Interviewer: The target is a GIY-YIG nuclease family protein from Cyanophyceae, possibly one domain of it.
Target sequence: MTDSLQQEARAILDRLAFTPFEDCQPLSREFEHVPGRVGLYAFRHRTEELLYIGKAKNLRDRLRGGHKAFLWGWLDRYDPDDVRIAFVTINQWQRPGLSYELETLILQATHPPYNVKIPREL
Starting binder, a 70-residue minibinder: MRTLEEKLESFKNYGLRNGPDARDLAFDYIDYKRDEAEESPNPEEELAIVDRVEREFRREAAALARAAAA

A model of the two together, with the target as the first chain:
Amino acid sequence: MTDSLQQEARAILDRLAFTPFEDCQPLSREFEHVPGRVGLYAFRHRTEELLYIGKAKNLRDRLRGGHKAFLWGWLDRYDPDDVRIAFVTINQWQRPGLSYELETLILQATHPPYNVKIPREL
Amino acid sequence: MRTLEEKLESFKNYGLRNGPDARDLAFDYIDYKRDEAEESPNPEEELAIVDRVEREFRREAAALARAAAA
């Protein structure tokens, strides 16, 4: 379990943080090409790398909702051409809380600048 | 630190460059900044900036729509 969880977290981190920027999803209103599934997502910046990581029960709905109030208040600081989205769907059937466990491990490994509250385990 | 005008221009240009879905996002951004300007300490000045950028954006977006329909 722990070894498998760490391996899955590493694979997800690789996709969120190291998918080439040019292959990440551009900002849009509808995010039609993002699946409506459980998963993790990252706001990526062309030169500052990884800005923020989150989890969602529905990736598409989470990303569509952000633009209404610009819930990511820090996003306003950047040219939209320089920000894209990487995402990974998660097979939640494996066990309850899997997305939380994976998010926690990834946040602890990366400390993205706009994730203000990161679970701590010393 | 980017100014209000610089922020509005970047989203306008993004919307004009990246298709109708991005254009709709840019309109939503302008509405968001208008709401913010209305509550600011100097709403007359900020709303004038928002109004000017919106007029430019609407003019350019309409030109794109006409070109696409032709």
Everything said here about structure or binding is computed from modelled complexes of the two proteins; none of it is measured.

Interviewer: The first mutant carries two replacements on the binder's second helix, L25Q and K33H. Does the pair bring about stronger binding than that of the running best, which for now is the starting design?

Designer: No, predicted binding weakens, and by a large margin, so the starting design stays the running best. In that design, the binder's L25 rests against L27, S28 and R29 of the target, while its K33 forms a salt bridge with the target's D76. In the mutant, the model no longer settles on a believable placement of the binder, so there are no new contacts to read. A likely reason is that glutamine is a polar stand-in for a greasy side chain, and histidine is a weaker partner for an acid than lysine is. The two changes come together, so neither can be blamed alone.

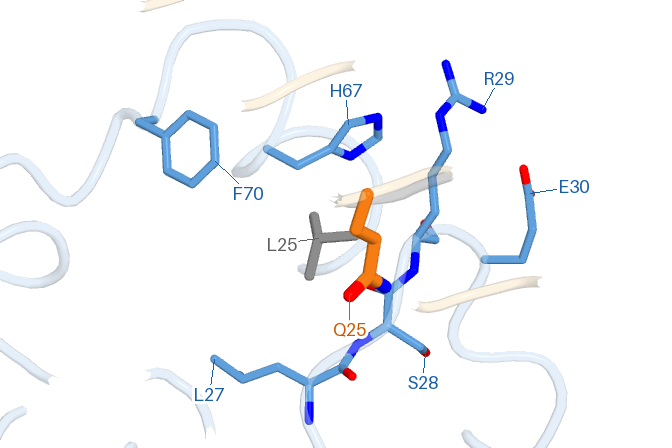
L25Q on the binder, laid onto the earlier design's pose, with the old side chain in gray, the new one in orange and target residues including L27, S28 and R29 in blue. Dashes in these pictures mark polar contacts in a single prediction; the discussion ignores those that don't recur across predictions.

Interviewer: Next is D24L, also on the second helix. In what direction, if any, would it move binding to the target?

Designer: Upward, by a plain margin in the predictions, and D24L is carried forward into the running best. Before the change, the binder's D24 lies against R29 of the target. Afterwards L24 lies against the same arginine. That is a surprise on charge alone, since an acid ought to suit an arginine, yet no salt bridge is modelled there. Perhaps leucine's longer hydrocarbon side chain covers the arginine better, but the contacts themselves hardly explain the gain.

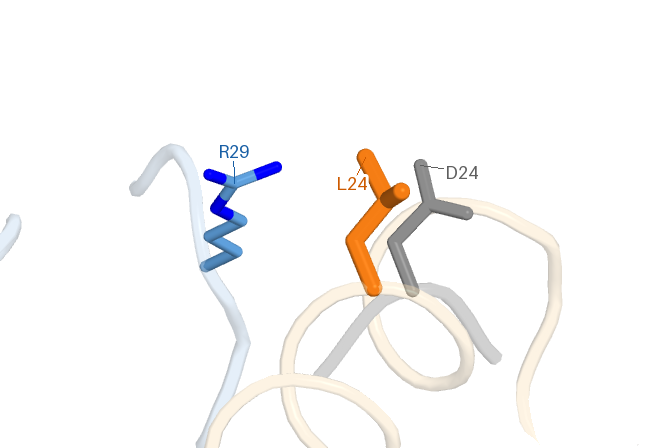
D24L on the binder, beside R29 of the target.

Interviewer: The following mutant changes that position again and adds a second replacement one turn along the helix: L24V with D28G. Is binding to the target enhanced?

Designer: No, it is diminished, and the predicted loss is large. The running best keeps L24 and D28. Valine still touches the target's R29, as leucine does. The bigger change in contacts is at position 28, where the binder's aspartate makes salt bridges with R29 and K68 of the target and glycine makes no steady contact at all. Losing an acid that faces two basic residues probably hurts, though with both replacements made at once the share owed to each stays unknown.

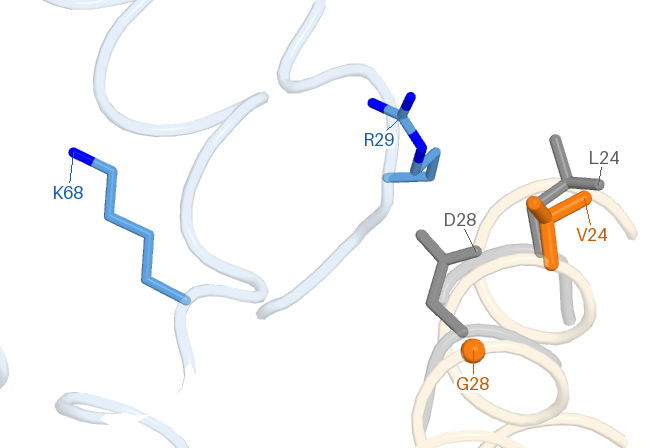
L24V and D28G on the binder, near R29 and K68 of the target.

Interviewer: Now the first helix, with F11W. Can this mutant out-bind the running best?

Designer: Yes, it can, by a plain margin as predicted, and W11 joins the running best. The phenylalanine sits against W72, D76 and P80 of the target. The tryptophan keeps W72 and P80, leaves D76 and picks up L75. This is a largely nonpolar patch with an aromatic ring in it, so a larger aromatic side chain plausibly covers more of it.

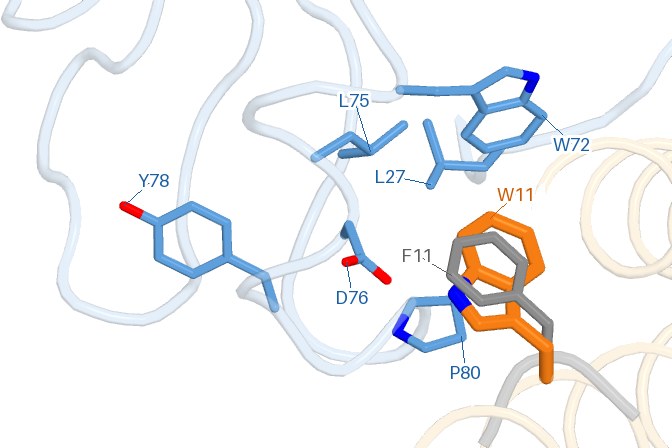
F11W on the binder, facing target residues that include W72, L75 and P80.

Interviewer: Also on the first helix, K7I swaps a charged side chain for a greasy one. Does it bring about stronger binding than that of the running best?

Designer: No, the prediction is much weaker binding, and K7 stays. In the running best, K7 lies along D76 of the target and forms a salt bridge with it. Isoleucine still touches D76 but has no charge to offer, which probably leaves the acid poorly satisfied. Some contacts on the second helix go as well: D21 loses its hold on the target's S28, and D28 no longer rests against R29.

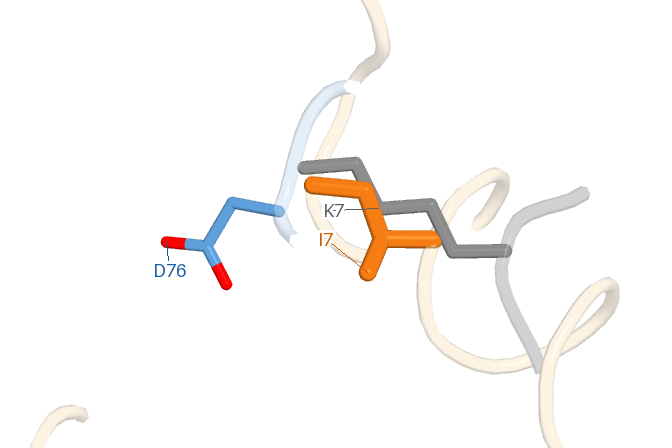
K7I on the binder, next to D76 of the target.

Interviewer: The next mutant combines R2Y, in the loop before the first helix, with S10F on that helix. In what direction, if any, would the two replacements move binding?

Designer: Downward, by a plain margin in the predictions, so neither is kept. The binder's R2 makes hydrogen bonds to the target's backbone at D76, R77 and Y78. Tyrosine there has only a marginal touch on R77. At position 10, the serine has slight contact with D79 and P80, whereas the phenylalanine lies against D79. The lost hydrogen bonds are the likelier cause, but this mutant can't separate them from the effect of a bulky ring beside an acid.

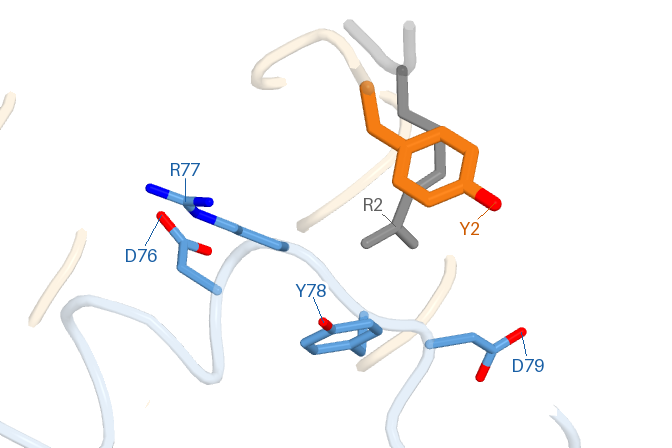
R2Y on the binder, near D76, R77, Y78 and D79 of the target.

Interviewer: Y29K returns to the second helix. Is binding to the target enhanced by that replacement?

Designer: No, it is diminished, plainly so in the model, and Y29 remains in the running best. The tyrosine does two jobs: it rests against W72 and D76 of the target, and it hydrogen-bonds to D76. The lysine turns up against F70 instead, with no modelled contact to D76 despite its positive charge. Nearby, the binder's W11 loses L75 and its Y32 loses W72. The inference is that this spot rewards a side chain that is both aromatic and able to hydrogen-bond.

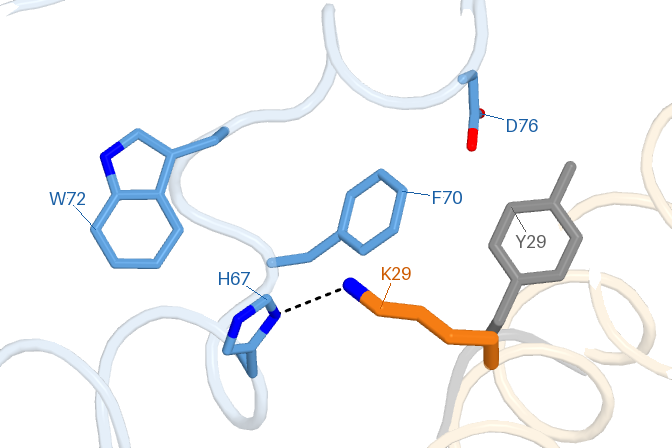
Y29K on the binder, with H67, F70, W72 and D76 of the target.

Interviewer: S10G takes position 10 on its own, this time to the smallest residue. Can it out-bind the running best?

Designer: No, it ties, as far as the predictions can tell, and the running best keeps its serine. S10 has only light contact with the target's D79 and P80, and G10 has only light contact with P80. W11 loses its touch on L75, with no visible cost. A side chain that does so little at the interface is probably easy to give up.

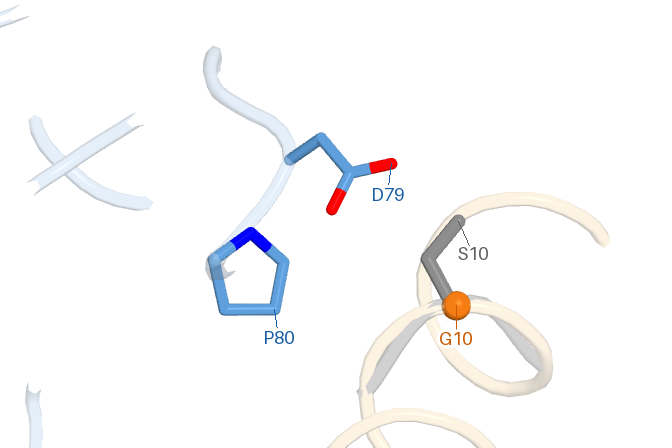
S10G on the binder, close to D79 and P80 of the target.

Interviewer: Position 24 comes up once more, with L24K. Does a lysine there bring about stronger binding than that of the running best?

Designer: No; predicted binding matches the reference, and L24 stays. Lysine lies against the target's R29 just as leucine does. Two positive charges near each other might be expected to cost something, but no cost appears. What leucine and lysine share is a long hydrocarbon stretch, which may be what counts here.

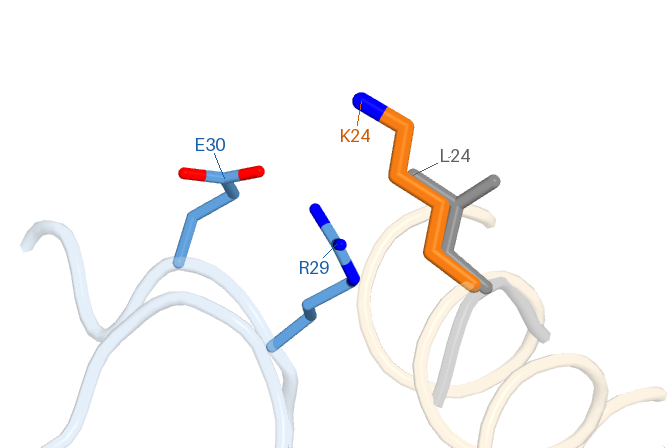
L24K on the binder, with R29 and E30 of the target.

Interviewer: The next mutant pairs N18R, near the end of the first helix, with Y29I on the second. In what direction, if any, does binding move?

Designer: Downward, and by a large margin in the predictions, so the running best is unchanged. R18 does gain a salt bridge with the target's D81, where N18 has only a glancing contact, but it also comes close to the like-charged R84. I29 has no steady contact with the target, so the tyrosine's packing on W72 and D76 and its hydrogen bond to D76 are all gone. W11 also comes away from W72 and L75. Losing the tyrosine fits the weaker result seen with Y29K, though N18R may contribute too.

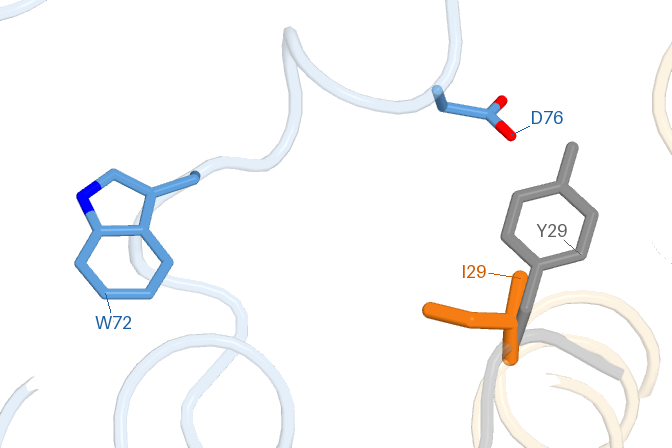
Y29I on the binder, beside W72 and D76 of the target.

Interviewer: W11Y exchanges one aromatic residue for another on the first helix. Is binding enhanced?

Designer: No, it is essentially unaltered in the predictions, and W11 is retained. Tryptophan rests against W72, L75 and P80 of the target. Tyrosine keeps P80, gives up L75, and meets W72 through a hydrogen bond instead. The binder's D28 also comes to rest against W72. A fair inference is that tyrosine's polar group makes up for its smaller surface.

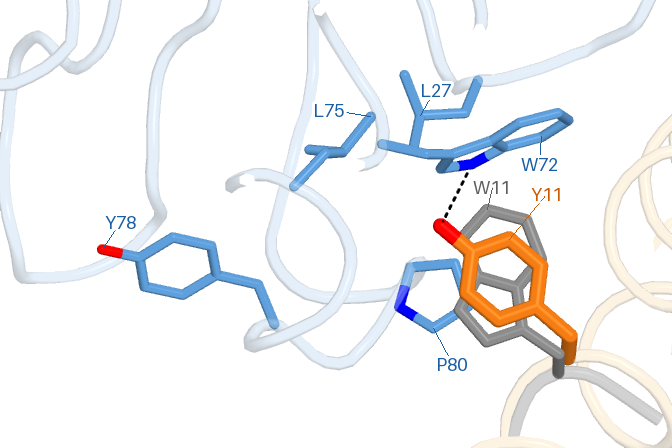
W11Y on the binder, with target residues including W72, L75 and P80.

Interviewer: Another double mutant brings Y14H on the first helix together with D21G on the second. Can it out-bind the running best?

Designer: Yes, it can, by a plain margin as modelled, and both replacements are carried forward. Y14 hydrogen-bonds to the target's backbone at L27 and lies against L27, P80 and D81. H14 keeps that hydrogen bond and the packing on L27 and P80, and adds a hydrogen bond to D81. D21 has many contacts with S28, R29 and E30, but it is an acid held close to another acid, E30. G21 keeps only a hydrogen bond between its own backbone and that of R29. Elsewhere, W11 reaches L27, N18 reaches P26, and the backbone of A22 hydrogen-bonds to S28, while D28 stops resting against R29. Relief from the D21–E30 repulsion may help, but the pair can't show which replacement earns the gain.

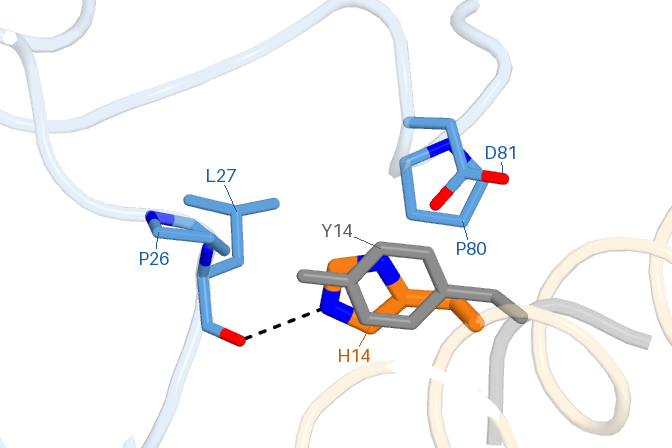
Y14H on the binder, surrounded by P26, L27, P80 and D81 of the target.

Interviewer: R17F puts an aromatic ring in place of a charge on the first helix. Does it bring about stronger binding than that of the running best?

Designer: No, predicted binding weakens greatly, and R17 stays. The arginine forms a salt bridge with the target's D81. With phenylalanine, the model finds no placement of the binder it can trust, so any new contacts are unreadable. Phenylalanine can't pair with an acid, which is the probable reason.

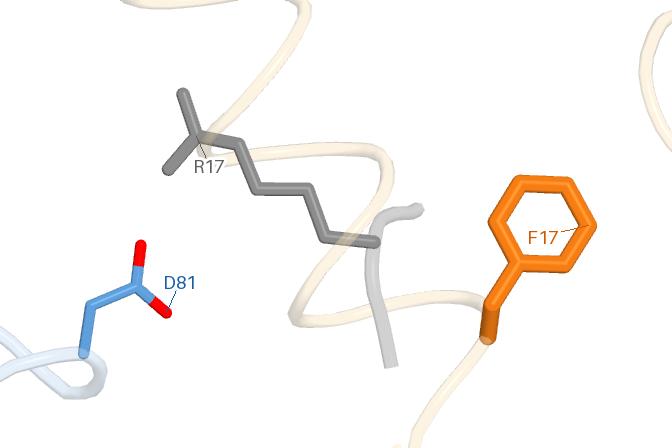
R17F on the binder, laid onto the earlier design's pose, near D81 of the target.

Interviewer: K7R keeps the positive charge at position 7 but changes its shape. In what direction, if any, would it move binding?

Designer: No direction; it stays put in the predictions, and the running best keeps K7. Arginine holds the salt bridge with the target's D76 and adds a hydrogen bond to that residue's backbone. S10 also comes to rest against P80, and K33 against D76. None of these extras brings a predicted gain. Set beside K7I, this suggests that the charge matters more than which basic residue carries it.

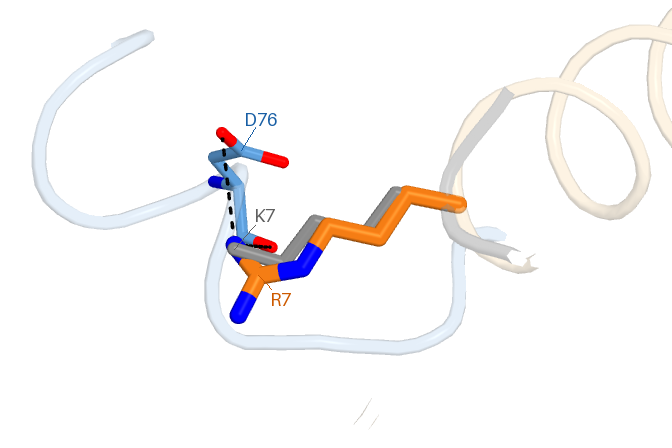
K7R on the binder, facing D76 of the target.

Interviewer: R17K makes the same kind of swap at position 17. Is binding to the target enhanced?

Designer: No, it is essentially unaltered as predicted, and R17 is kept. Lysine forms the same salt bridge with the target's D81. With R17F in mind, a positive charge again looks like the main requirement.

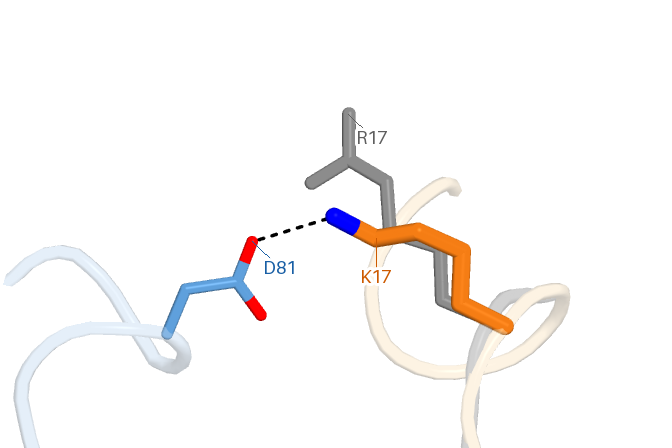
R17K on the binder, beside D81 of the target.

Interviewer: H14R brings a larger, fully charged side chain to position 14. Can it out-bind the running best?

Designer: No, it falls far short in the predictions, and H14 stays. The contacts at the position itself look good: R14 keeps the hydrogen bond to the backbone of the target's L27, still lies against L27 and P80, and gains a salt bridge with D81. The losses are next door, where W11 leaves L27, N18 leaves P26, and the backbone of A22 no longer bonds to S28. Arginine's bulk may disturb those neighbors, but the contacts don't fully account for so large a drop.

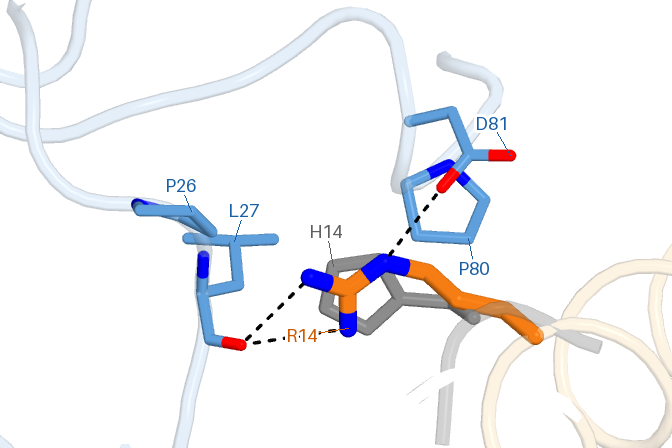
H14R on the binder, among P26, L27, P80 and D81 of the target.

Interviewer: Which design is the best overall, and how does it differ from the start?

Designer: It is the running best as it now stands, the starting design with F11W, Y14H, D21G and D24L. It is predicted to bind far better than the start, and its modelled interface is a confident one.
Final binder: MRTLEEKLESWKNHGLRNGPGARLLAFDYIDYKRDEAEESPNPEEELAIVDRVEREFRREAAALARAAAA

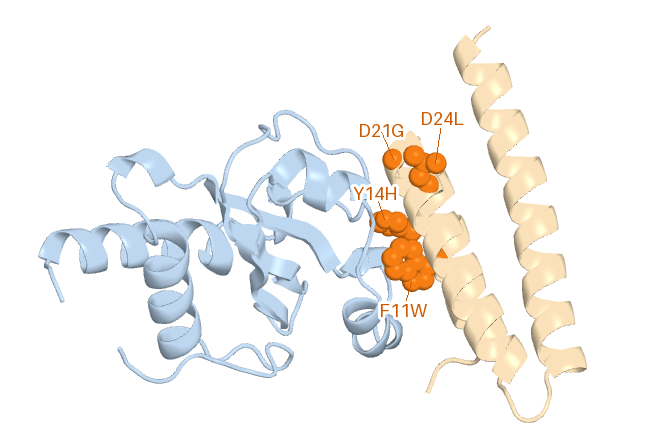
The whole final complex, with the target in pale blue, the binder in pale orange, and the side chains that differ from the start as orange spheres.

Interviewer: What does this target want from a binder?

Designer: The predictions favor positive charge facing the target's acids. Position 7 needs a lysine or arginine for D76, and position 17 needs one for D81; a greasy residue at either is costly. K33 also pairs with D76, though it was only changed alongside L25.

Between those charges, the target offers W72, L75 and P80. Position 11 wants a large aromatic, with tryptophan and tyrosine predicted about equal and tryptophan ahead of phenylalanine. Position 29 wants its tyrosine, which both packs on W72 and D76 and hydrogen-bonds to D76. Lysine does worse there, and isoleucine does badly in company with N18R.

Around L27 to R29, position 24 favors leucine or lysine over aspartate. Position 14 does well with histidine and badly with arginine, so extra charge near an acid isn't always a gain. L25, D28 and R2 look worth keeping as a greasy residue, an acid and a backbone-binding arginine, but each was only tested with another change. The same doubt covers glycine at 21, while position 10 seems to tolerate serine or glycine equally.

The things to avoid, then, are removing a charge that has a partner, trading the tyrosine at 29, and judging a replacement only by the new contact it makes.